A methionine on a helix of the target lies amid the binding site, with an alanine and a valine about a turn away and a run of charged side chains farther along. The target is a DUF4224 domain-containing protein from the Brucella/Ochrobactrum group, and the binder is a 118-residue nanobody. All structures and binding outcomes here come from computation, not from experiment.

Target sequence: MNSAPQPALIDPRELTPTERKLLREVATYKFYRRRNGWAIPGQGSKVSLRSVDNLSRKHLISDRSECLRLTGVGQMVLAVMQERERAKTERKAAQ

Starting nanobody: QVQLVESGGGLVQAGGSLRLSCAASGSTISRYILGWYRQAPGKQRDFLAVILRSGNTFYADSVKGRFTISRDNAKNTAYLQMNSLKVEDTAVYYCAAVRVGRTISEYWGQGTQVTVSS

In silico complex, binder last:
Amino acid sequence: MNSAPQPALIDPRELTPTERKLLREVATYKFYRRRNGWAIPGQGSKVSLRSVDNLSRKHLISDRSECLRLTGVGQMVLAVMQERERAKTERKAAQ
Amino acid sequence: QVQLVESGGGLVQAGGSLRLSCAASGSTISRYILGWYRQAPGKQRDFLAVILRSGNTFYADSVKGRFTISRDNAKNTAYLQMNSLKVEDTAVYYCAAVRVGRTISEYWGQGTQVTVSS
Repeated sequence: MNSAPQPALIDPRELTPTERKLLREVATYKFYRRRNGWAIPGQGSKVSLRSVDNLSRKHLISDRSECLRLTGVGQMVLAVMQERERAKTERKAAQ
Repeated sequence: QVQLVESGGGLVQAGGSLRLSCAASGSTISRYILGWYRQAPGKQRDFLAVILRSGNTFYADSVKGRFTISRDNAKNTAYLQMNSLKVEDTAVYYCAAVRVGRTISEYWGQGTQVTVSS
């Protein structure tokens, strides 16, 4: 009987608010490497380099290519975040 | 506690299709985020698709447009429809269920082999 592969799923509450925001933004926008960081083409928006580094060290995003990408673990962490937001919205609507 | 058993794998020619099933028991899948992953020999586990309790879905770029995740809460089963299969899709495919409460609980099936021949 083969055991399932075991990447540990990080609880999003272990991330800072800035890191959680970045995770959502990487899912929504294409951030391309620039001389002094990462940016969406045609926008002057800055991305926290500390947050990029922290998420990369936690293996939630990849910065090894031309643009930032979510890893598989990153996708599931984002899914957990979205589920918690949905549940919070449902509780508020029922009040 | 949910138990997950994948089925539907096998040998298929490139360009073909397969539908994988993930039958759940011990709990209803309506309470879970469901996902599909795969792992080829010597490689890390790859994310493929996730479906939320809301029904919203997300896909890895490598499979977007070719693979479709779905859930049937009445049958307590998740599915992965795989079309336009390529040799590089050869892997063991795993179903995952994640319950989000005060803590996070993660459950995995044992996997089903998919082999795509050219």

Numbering is sequential along each chain and follows no antibody scheme. In the starting model, binder Y37, V50 and V98 surround the methionine, target M76, while binder I33 lies against target A79, V80 and E83. Each mutant is made from the template, the best design up to that point.

## Mutant 1: I33W, L52I

Relative to the template, I33W with L52I is predicted to weaken the association. In CDR1, I33 covers target A79, V80 and E83, whereas W33 meets P12, M76, V77 and V80 in a different pose. In CDR2, residue 52 leaves target A79 and Q82 and only grazes V80 and R84. The indole may be too large for the original arrangement, though the edits are not separated.

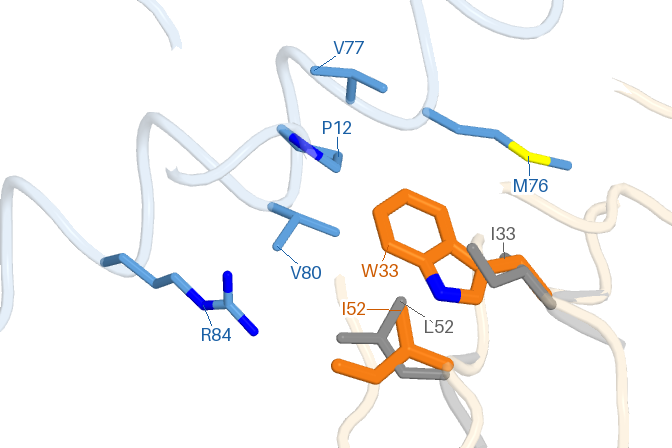
I33W and L52I near target P12, M76 and V80, with the old binder laid onto the new pose; old side chains are gray, new ones orange and target residues blue. Throughout, dashed lines are the polar contacts of just the one model drawn; the discussion ignores those that don't recur across predictions.

## Mutant 2: R53T, E106A

With R53T and E106A, predicted binding holds steady, and the template stays. Binder R53 forms a salt bridge with target E83 but sits near the like charge of R86; the neutral T53 hydrogen-bonds to both, plausibly an even trade. In CDR3, A106 gives up the glutamate's contact with target L9 and just brushes P7.

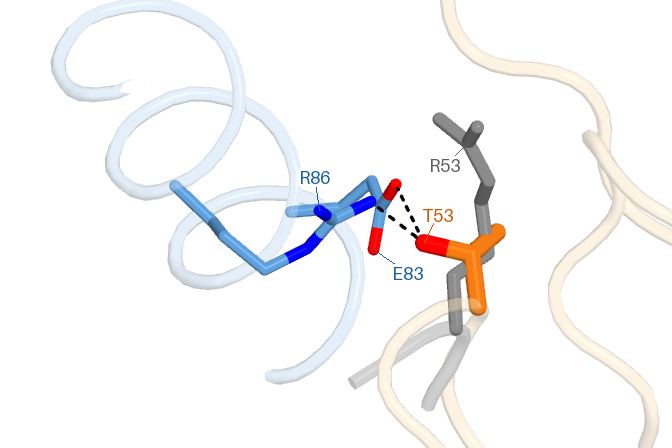
R53T beside target E83 and R86.

## Mutant 3: L52Y, F58Y

The computed effect of L52Y and F58Y on binding is unfavorable. Both original CDR2 side chains rest against target Q82, and neither tyrosine does: Y52 keeps only target A79, and Y58 scarcely reaches Q75. Lost packing around Q82 may contribute.

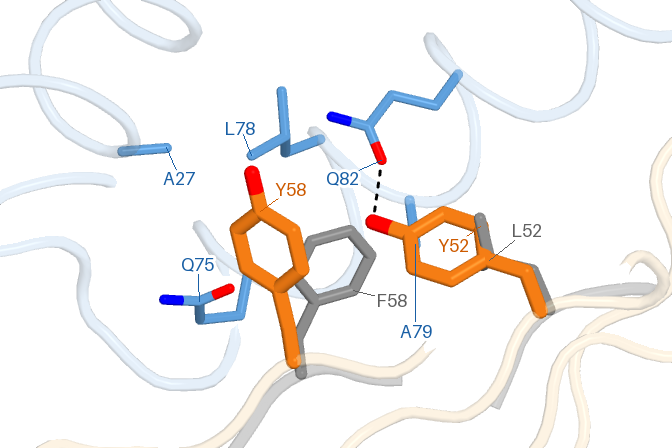
L52Y and F58Y with target Q75, A79 and Q82.

## Mutant 4: F58L, I104E

Against the template, F58L with I104E gives a large predicted loss. Binder F58 had contacted target Q82, and I104 in CDR3 had contacted target D11 and V80, but the mutant cannot be placed reliably. A carboxylate between an aspartate and a valine would face repulsion and poor solvation, a possible cause that is not isolated here.

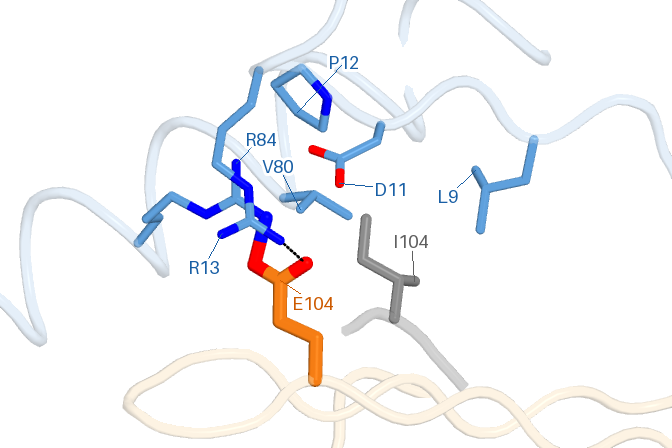
I104E among target L9, D11 and V80.

## Mutant 5: L52A, R53K

L52A and R53K leave the modelled association about where it was and are not kept. Binder K53 reproduces the arginine's salt bridge with target E83 and its proximity to R86. A52 loses the leucine's contacts with target A79 and Q82, which suggests that they are dispensable in this setting.

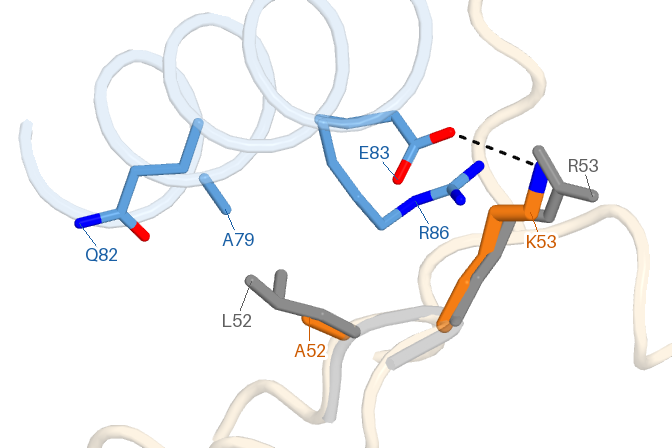
R53K and L52A with target A79, Q82, E83 and R86.

## Mutant 6: R53T, S54M, I104L, E106L

Predicted binding improves with R53T, S54M, I104L and E106L, and this mutant becomes the template. In CDR2, T53 replaces the salt bridge to target E83 with hydrogen bonds, one involving backbone, and M54 lies against target R86, which serine hardly reached. In CDR3, L104 adds target L9 to its contacts with D11 and V80, and L106 offers L9 a hydrocarbon partner in place of an acid.

Elsewhere, binder V50 gains target A79, while binder R45 and F47 lose target P5 and G72, respectively. Better nonpolar packing is a reasonable explanation, but the credit belongs to the four edits together.

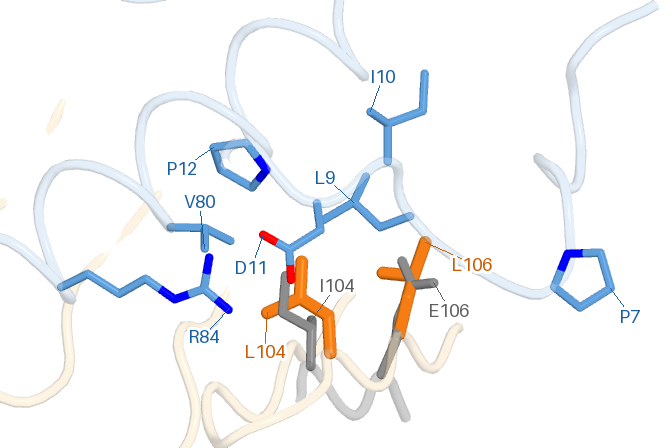
I104L and E106L with target L9, D11 and V80.

## Mutant 7: I33V, L52F

The expected effect of I33V and L52F is strongly unfavorable, and no dependable pose emerges. In the template, both binder positions touch target A79, and I33 also reaches V80 and E83. Trimming one side chain while enlarging the other may spoil their fit against the helix.

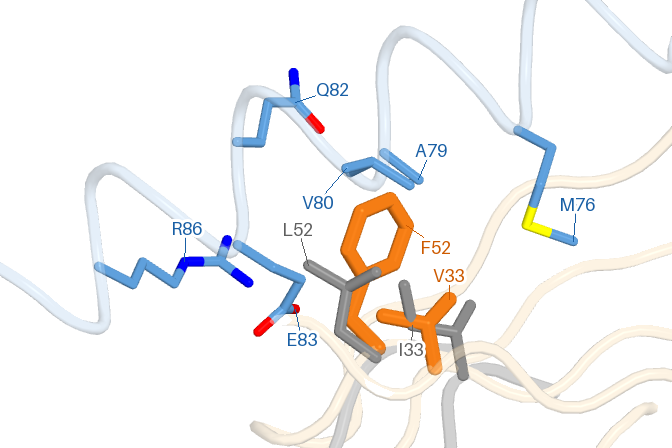
L52F and I33V around target A79, V80 and E83.

## Mutant 8: F58L, V98L, V100I, L104F

For F58L, V98L, V100I and L104F, the computed outcome is a large loss. In CDR3, F104 adds target I10 and P12, and L98 adds target V80. However, I100 exchanges target V80 and R84 for E83, L58 keeps only a faint touch on target Q75 and Q82, and binder V50 loses target A79. The larger CDR3 side chains may gain their contacts at the expense of the surrounding fit.

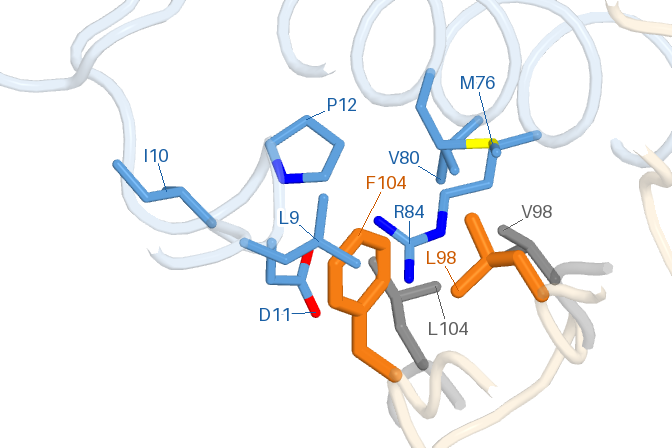
L104F and V98L with target L9, I10, P12, M76 and V80.

## Mutant 9: V100Y, L104K

Compared with the template, V100Y and L104K greatly weaken the predicted association. Binder V100 and L104 had both rested on target V80, and the mutant's placement is too uncertain to assign new contacts. A bulky ring and a charged amine are probably poor substitutes on this partly nonpolar surface.

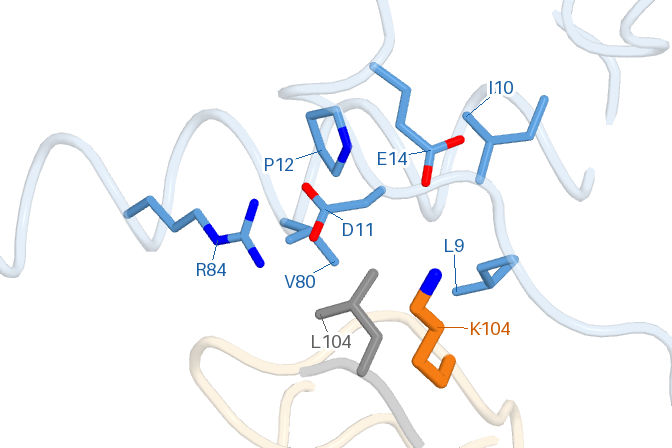
L104K near target L9, D11, V80 and R84.

## Mutant 10: T53R, V98I

Modelled binding is essentially unchanged by T53R and V98I, so neither is carried forward. Binder R53 regains its salt bridge with target E83 and retains the backbone hydrogen bond. I98 touches target L9 and M76 as valine did, and binder L106 and W108 also reach M76, without evident net benefit.

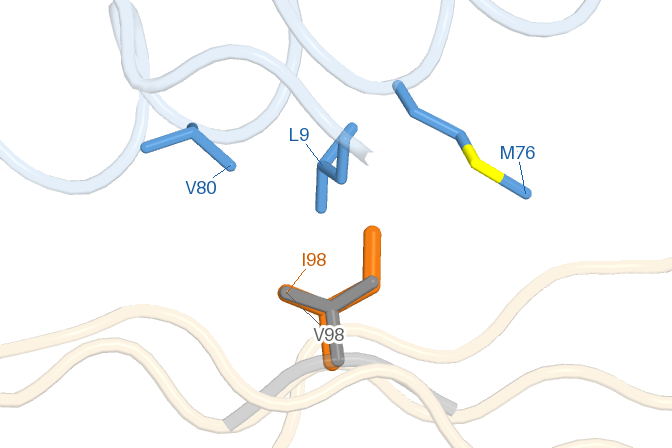
V98I with target L9, M76 and V80.

## Mutant 11: L52F, L104Y

L52F with L104Y has a strongly unfavorable predicted effect. The binder's leucines had contacted target A79 from position 52 and target L9, D11 and V80 from position 104; with aromatic rings at both, no trustworthy pose is found. Crowding is plausible, and either edit could be responsible.

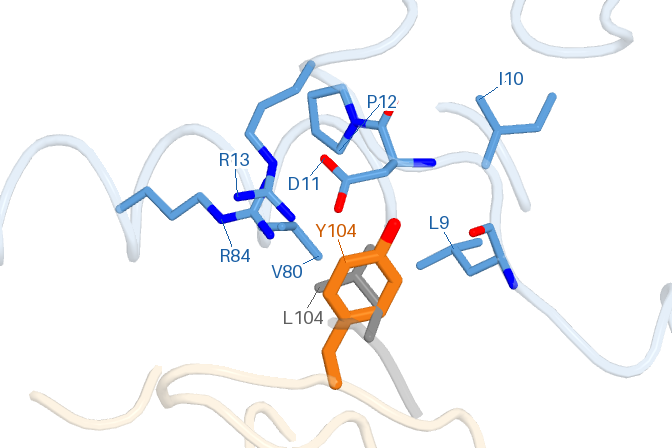
L104Y near target L9, D11 and V80, with the mutant laid onto the template's pose.

## Mutant 12: L52I, G101R, L104F, L106V

The modelled result of L52I, G101R, L104F and L106V is a large loss against the template. Binder R101 forms a salt bridge with target E90 but approaches the like charge of R86, and F104 again spreads onto target I10 and P12. I52 and V106 keep target A79 and L9, respectively.

The pose shifts, removing the hydrogen bond from binder Y37 to the backbone of target G72 and the backbone hydrogen bond between binder T53 and target E83. The new contacts, including a backbone hydrogen bond from binder V100 to target R84, apparently do not compensate.

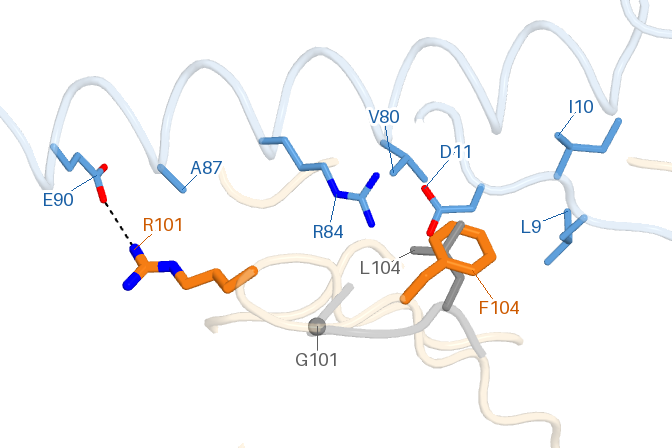
L104F and G101R with target L9, I10, A87 and E90.

## Mutant 13: T53H, M54Q, R102D, L106E

T53H, M54Q, R102D and L106E are predicted to weaken the association sharply. Binder H53 still hydrogen-bonds to target E83 but lacks the backbone bond, while D102 preserves a backbone hydrogen bond to target R13. The polar Q54 and E106 all but lose target R86 and L9, respectively, and binder Y37 parts from target G72 and M76. The cost is probably spread over several positions.

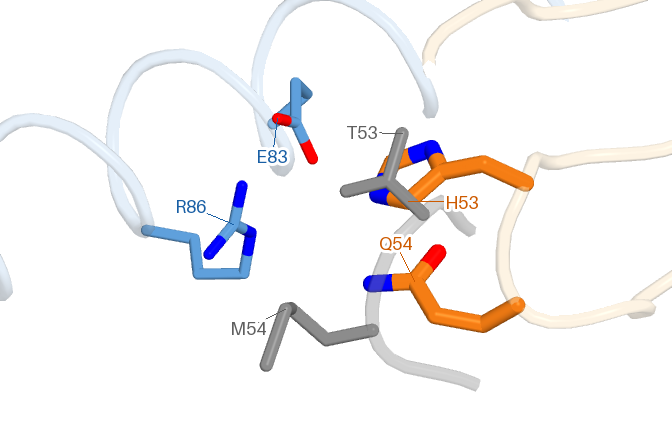
T53H and M54Q beside target E83 and R86.

## Mutant 14: L52I, T53F

Computed binding worsens greatly with L52I and T53F. Binder I52 still meets target A79, and F53 lies against target E83 but makes none of threonine's hydrogen bonds. Leaving that carboxylate without its polar partner may be costly, although L52I, seen only in poorer mutants, could share the blame.

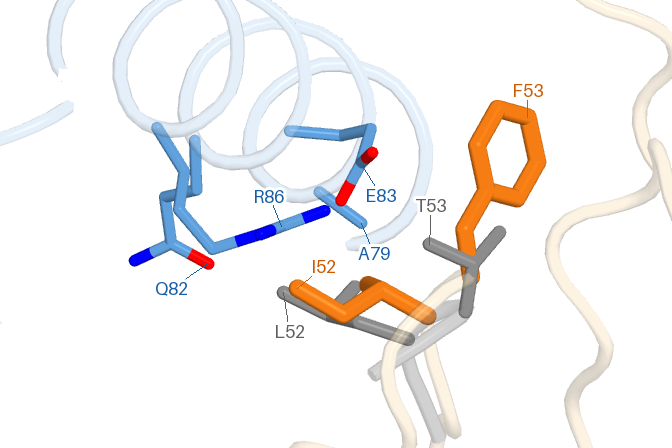
L52I and T53F with target A79, Q82, E83 and R86.

## Mutant 15: T53D, T103L

The predicted effect of T53D and T103L is strongly unfavorable, and the complex has no reliable geometry. Binder T103 had only skimmed target R13, whereas T53 had hydrogen-bonded to target E83. Repulsion between the new aspartate and E83 is the likelier explanation, but it remains an inference.

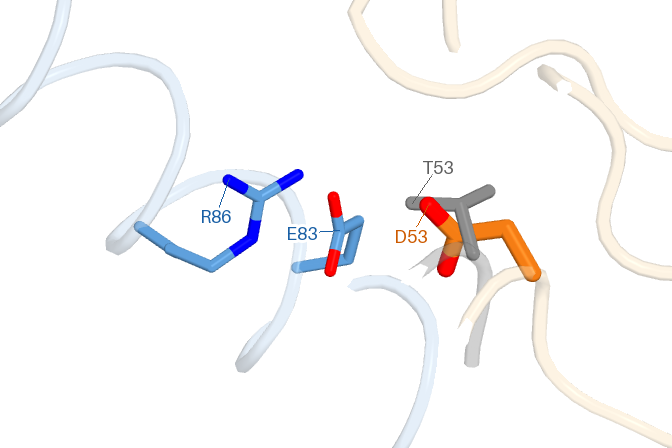
T53D beside target E83 and R86.

## Mutant 16: G101R, L104I

With the template as reference, G101R and L104I amount to a predicted loss. Binder R101 makes only marginal contact with target R84, I104 has the same target partners as leucine (L9, D11 and V80), and binder F47 regains target G72. These contacts do not explain the decline.

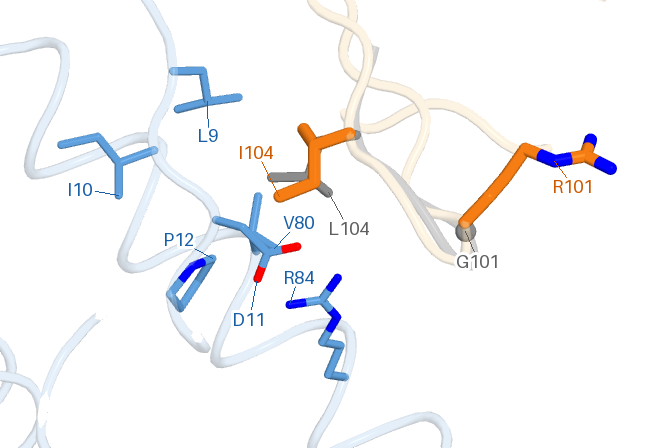
L104I and G101R with target L9, D11, V80 and R84.

## Mutant 17: V100E, S105Y

V100E and S105Y strengthen the predicted association, and both enter the template. Binder V100 had touched target V80 and R84; E100 gives up V80 but stays against R84 and forms a salt bridge with it. Y105 lightly brushes target Q6, P7 and A8, where serine had no lasting contact.

Binder L104 also gains a backbone-to-backbone hydrogen bond with target L9, and binder L106 moves from L9 to target M76. Charge pairing and a better seated CDR3 may both contribute.

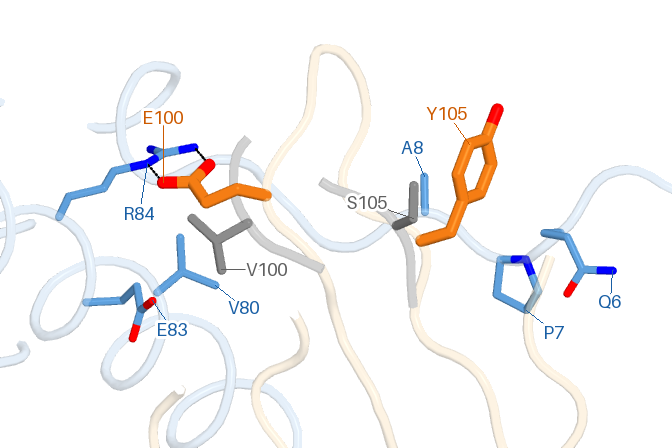
V100E and S105Y with target Q6, P7, A8 and R84.

## Mutant 18: R31D, N56D

With R31D and N56D, computed binding improves, and the pair is kept. In CDR2, D56 turns a glancing contact with target R86 into a salt bridge, although binder V50 loses target M76. Residue 31 in CDR1 makes no stable contact before or after. The salt bridge is the most visible explanation, but a longer-range effect of the charge reversal cannot be excluded.

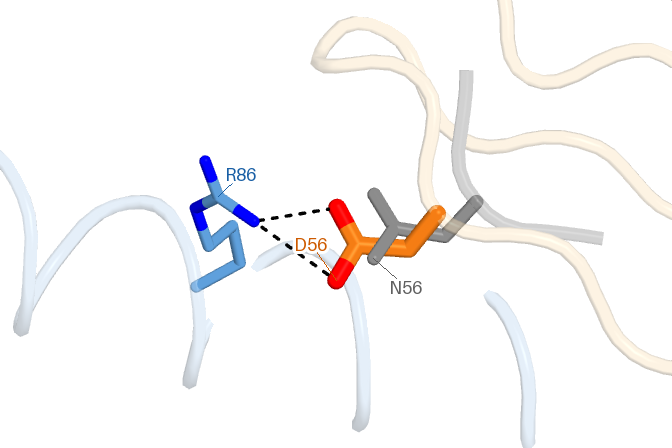
N56D beside target R86.

## The final design and what the target favors

Mutant 18 is the best design overall, with a confidently modelled interface and predicted binding far better than at the start. It carries R31D, R53T, S54M, N56D, V100E, I104L, S105Y and E106L.

Final nanobody: QVQLVESGGGLVQAGGSLRLSCAASGSTISDYILGWYRQAPGKQRDFLAVILTMGDTFYADSVKGRFTISRDNAKNTAYLQMNSLKVEDTAVYYCAAVREGRTLYLYWGQGTQVTVSS

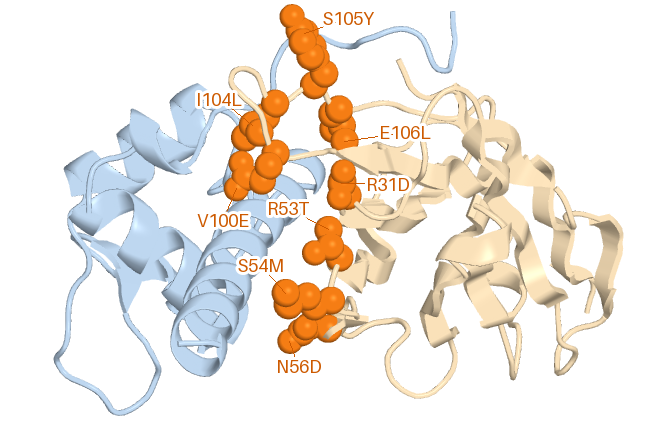
The whole final complex, with the target pale blue, the binder pale orange and side chains that differ from the start as orange spheres.

The predictions favor a largely aliphatic center over target M76, A79, V80 and L9, supplied by binder I33, V50, L52, V98, L104 and L106. Framework Y37 covers target M76 and hydrogen-bonds to the backbone of G72, while binder F47 and F58 rest against target Q75 and Q82.

Around this center, they favor acids facing the target's basic residues: binder E100 with R84, D56 with R86 and D61 with K30. Binder M54 adds packing against target R86 and E90. Position 53 suits a partner for target E83, with threonine, arginine and lysine all appearing acceptable.

The predictions disfavor mutants with an aromatic or charged residue at binder position 104, an aromatic residue or isoleucine at 52, or aspartate, phenylalanine or histidine at 53. The same holds for G101R and the tested replacements of I33 and F58. Since every edit comes with others, these are patterns and not isolated effects. Overall, the models favor moderately sized nonpolar side chains at the center and complementary charges at the rim.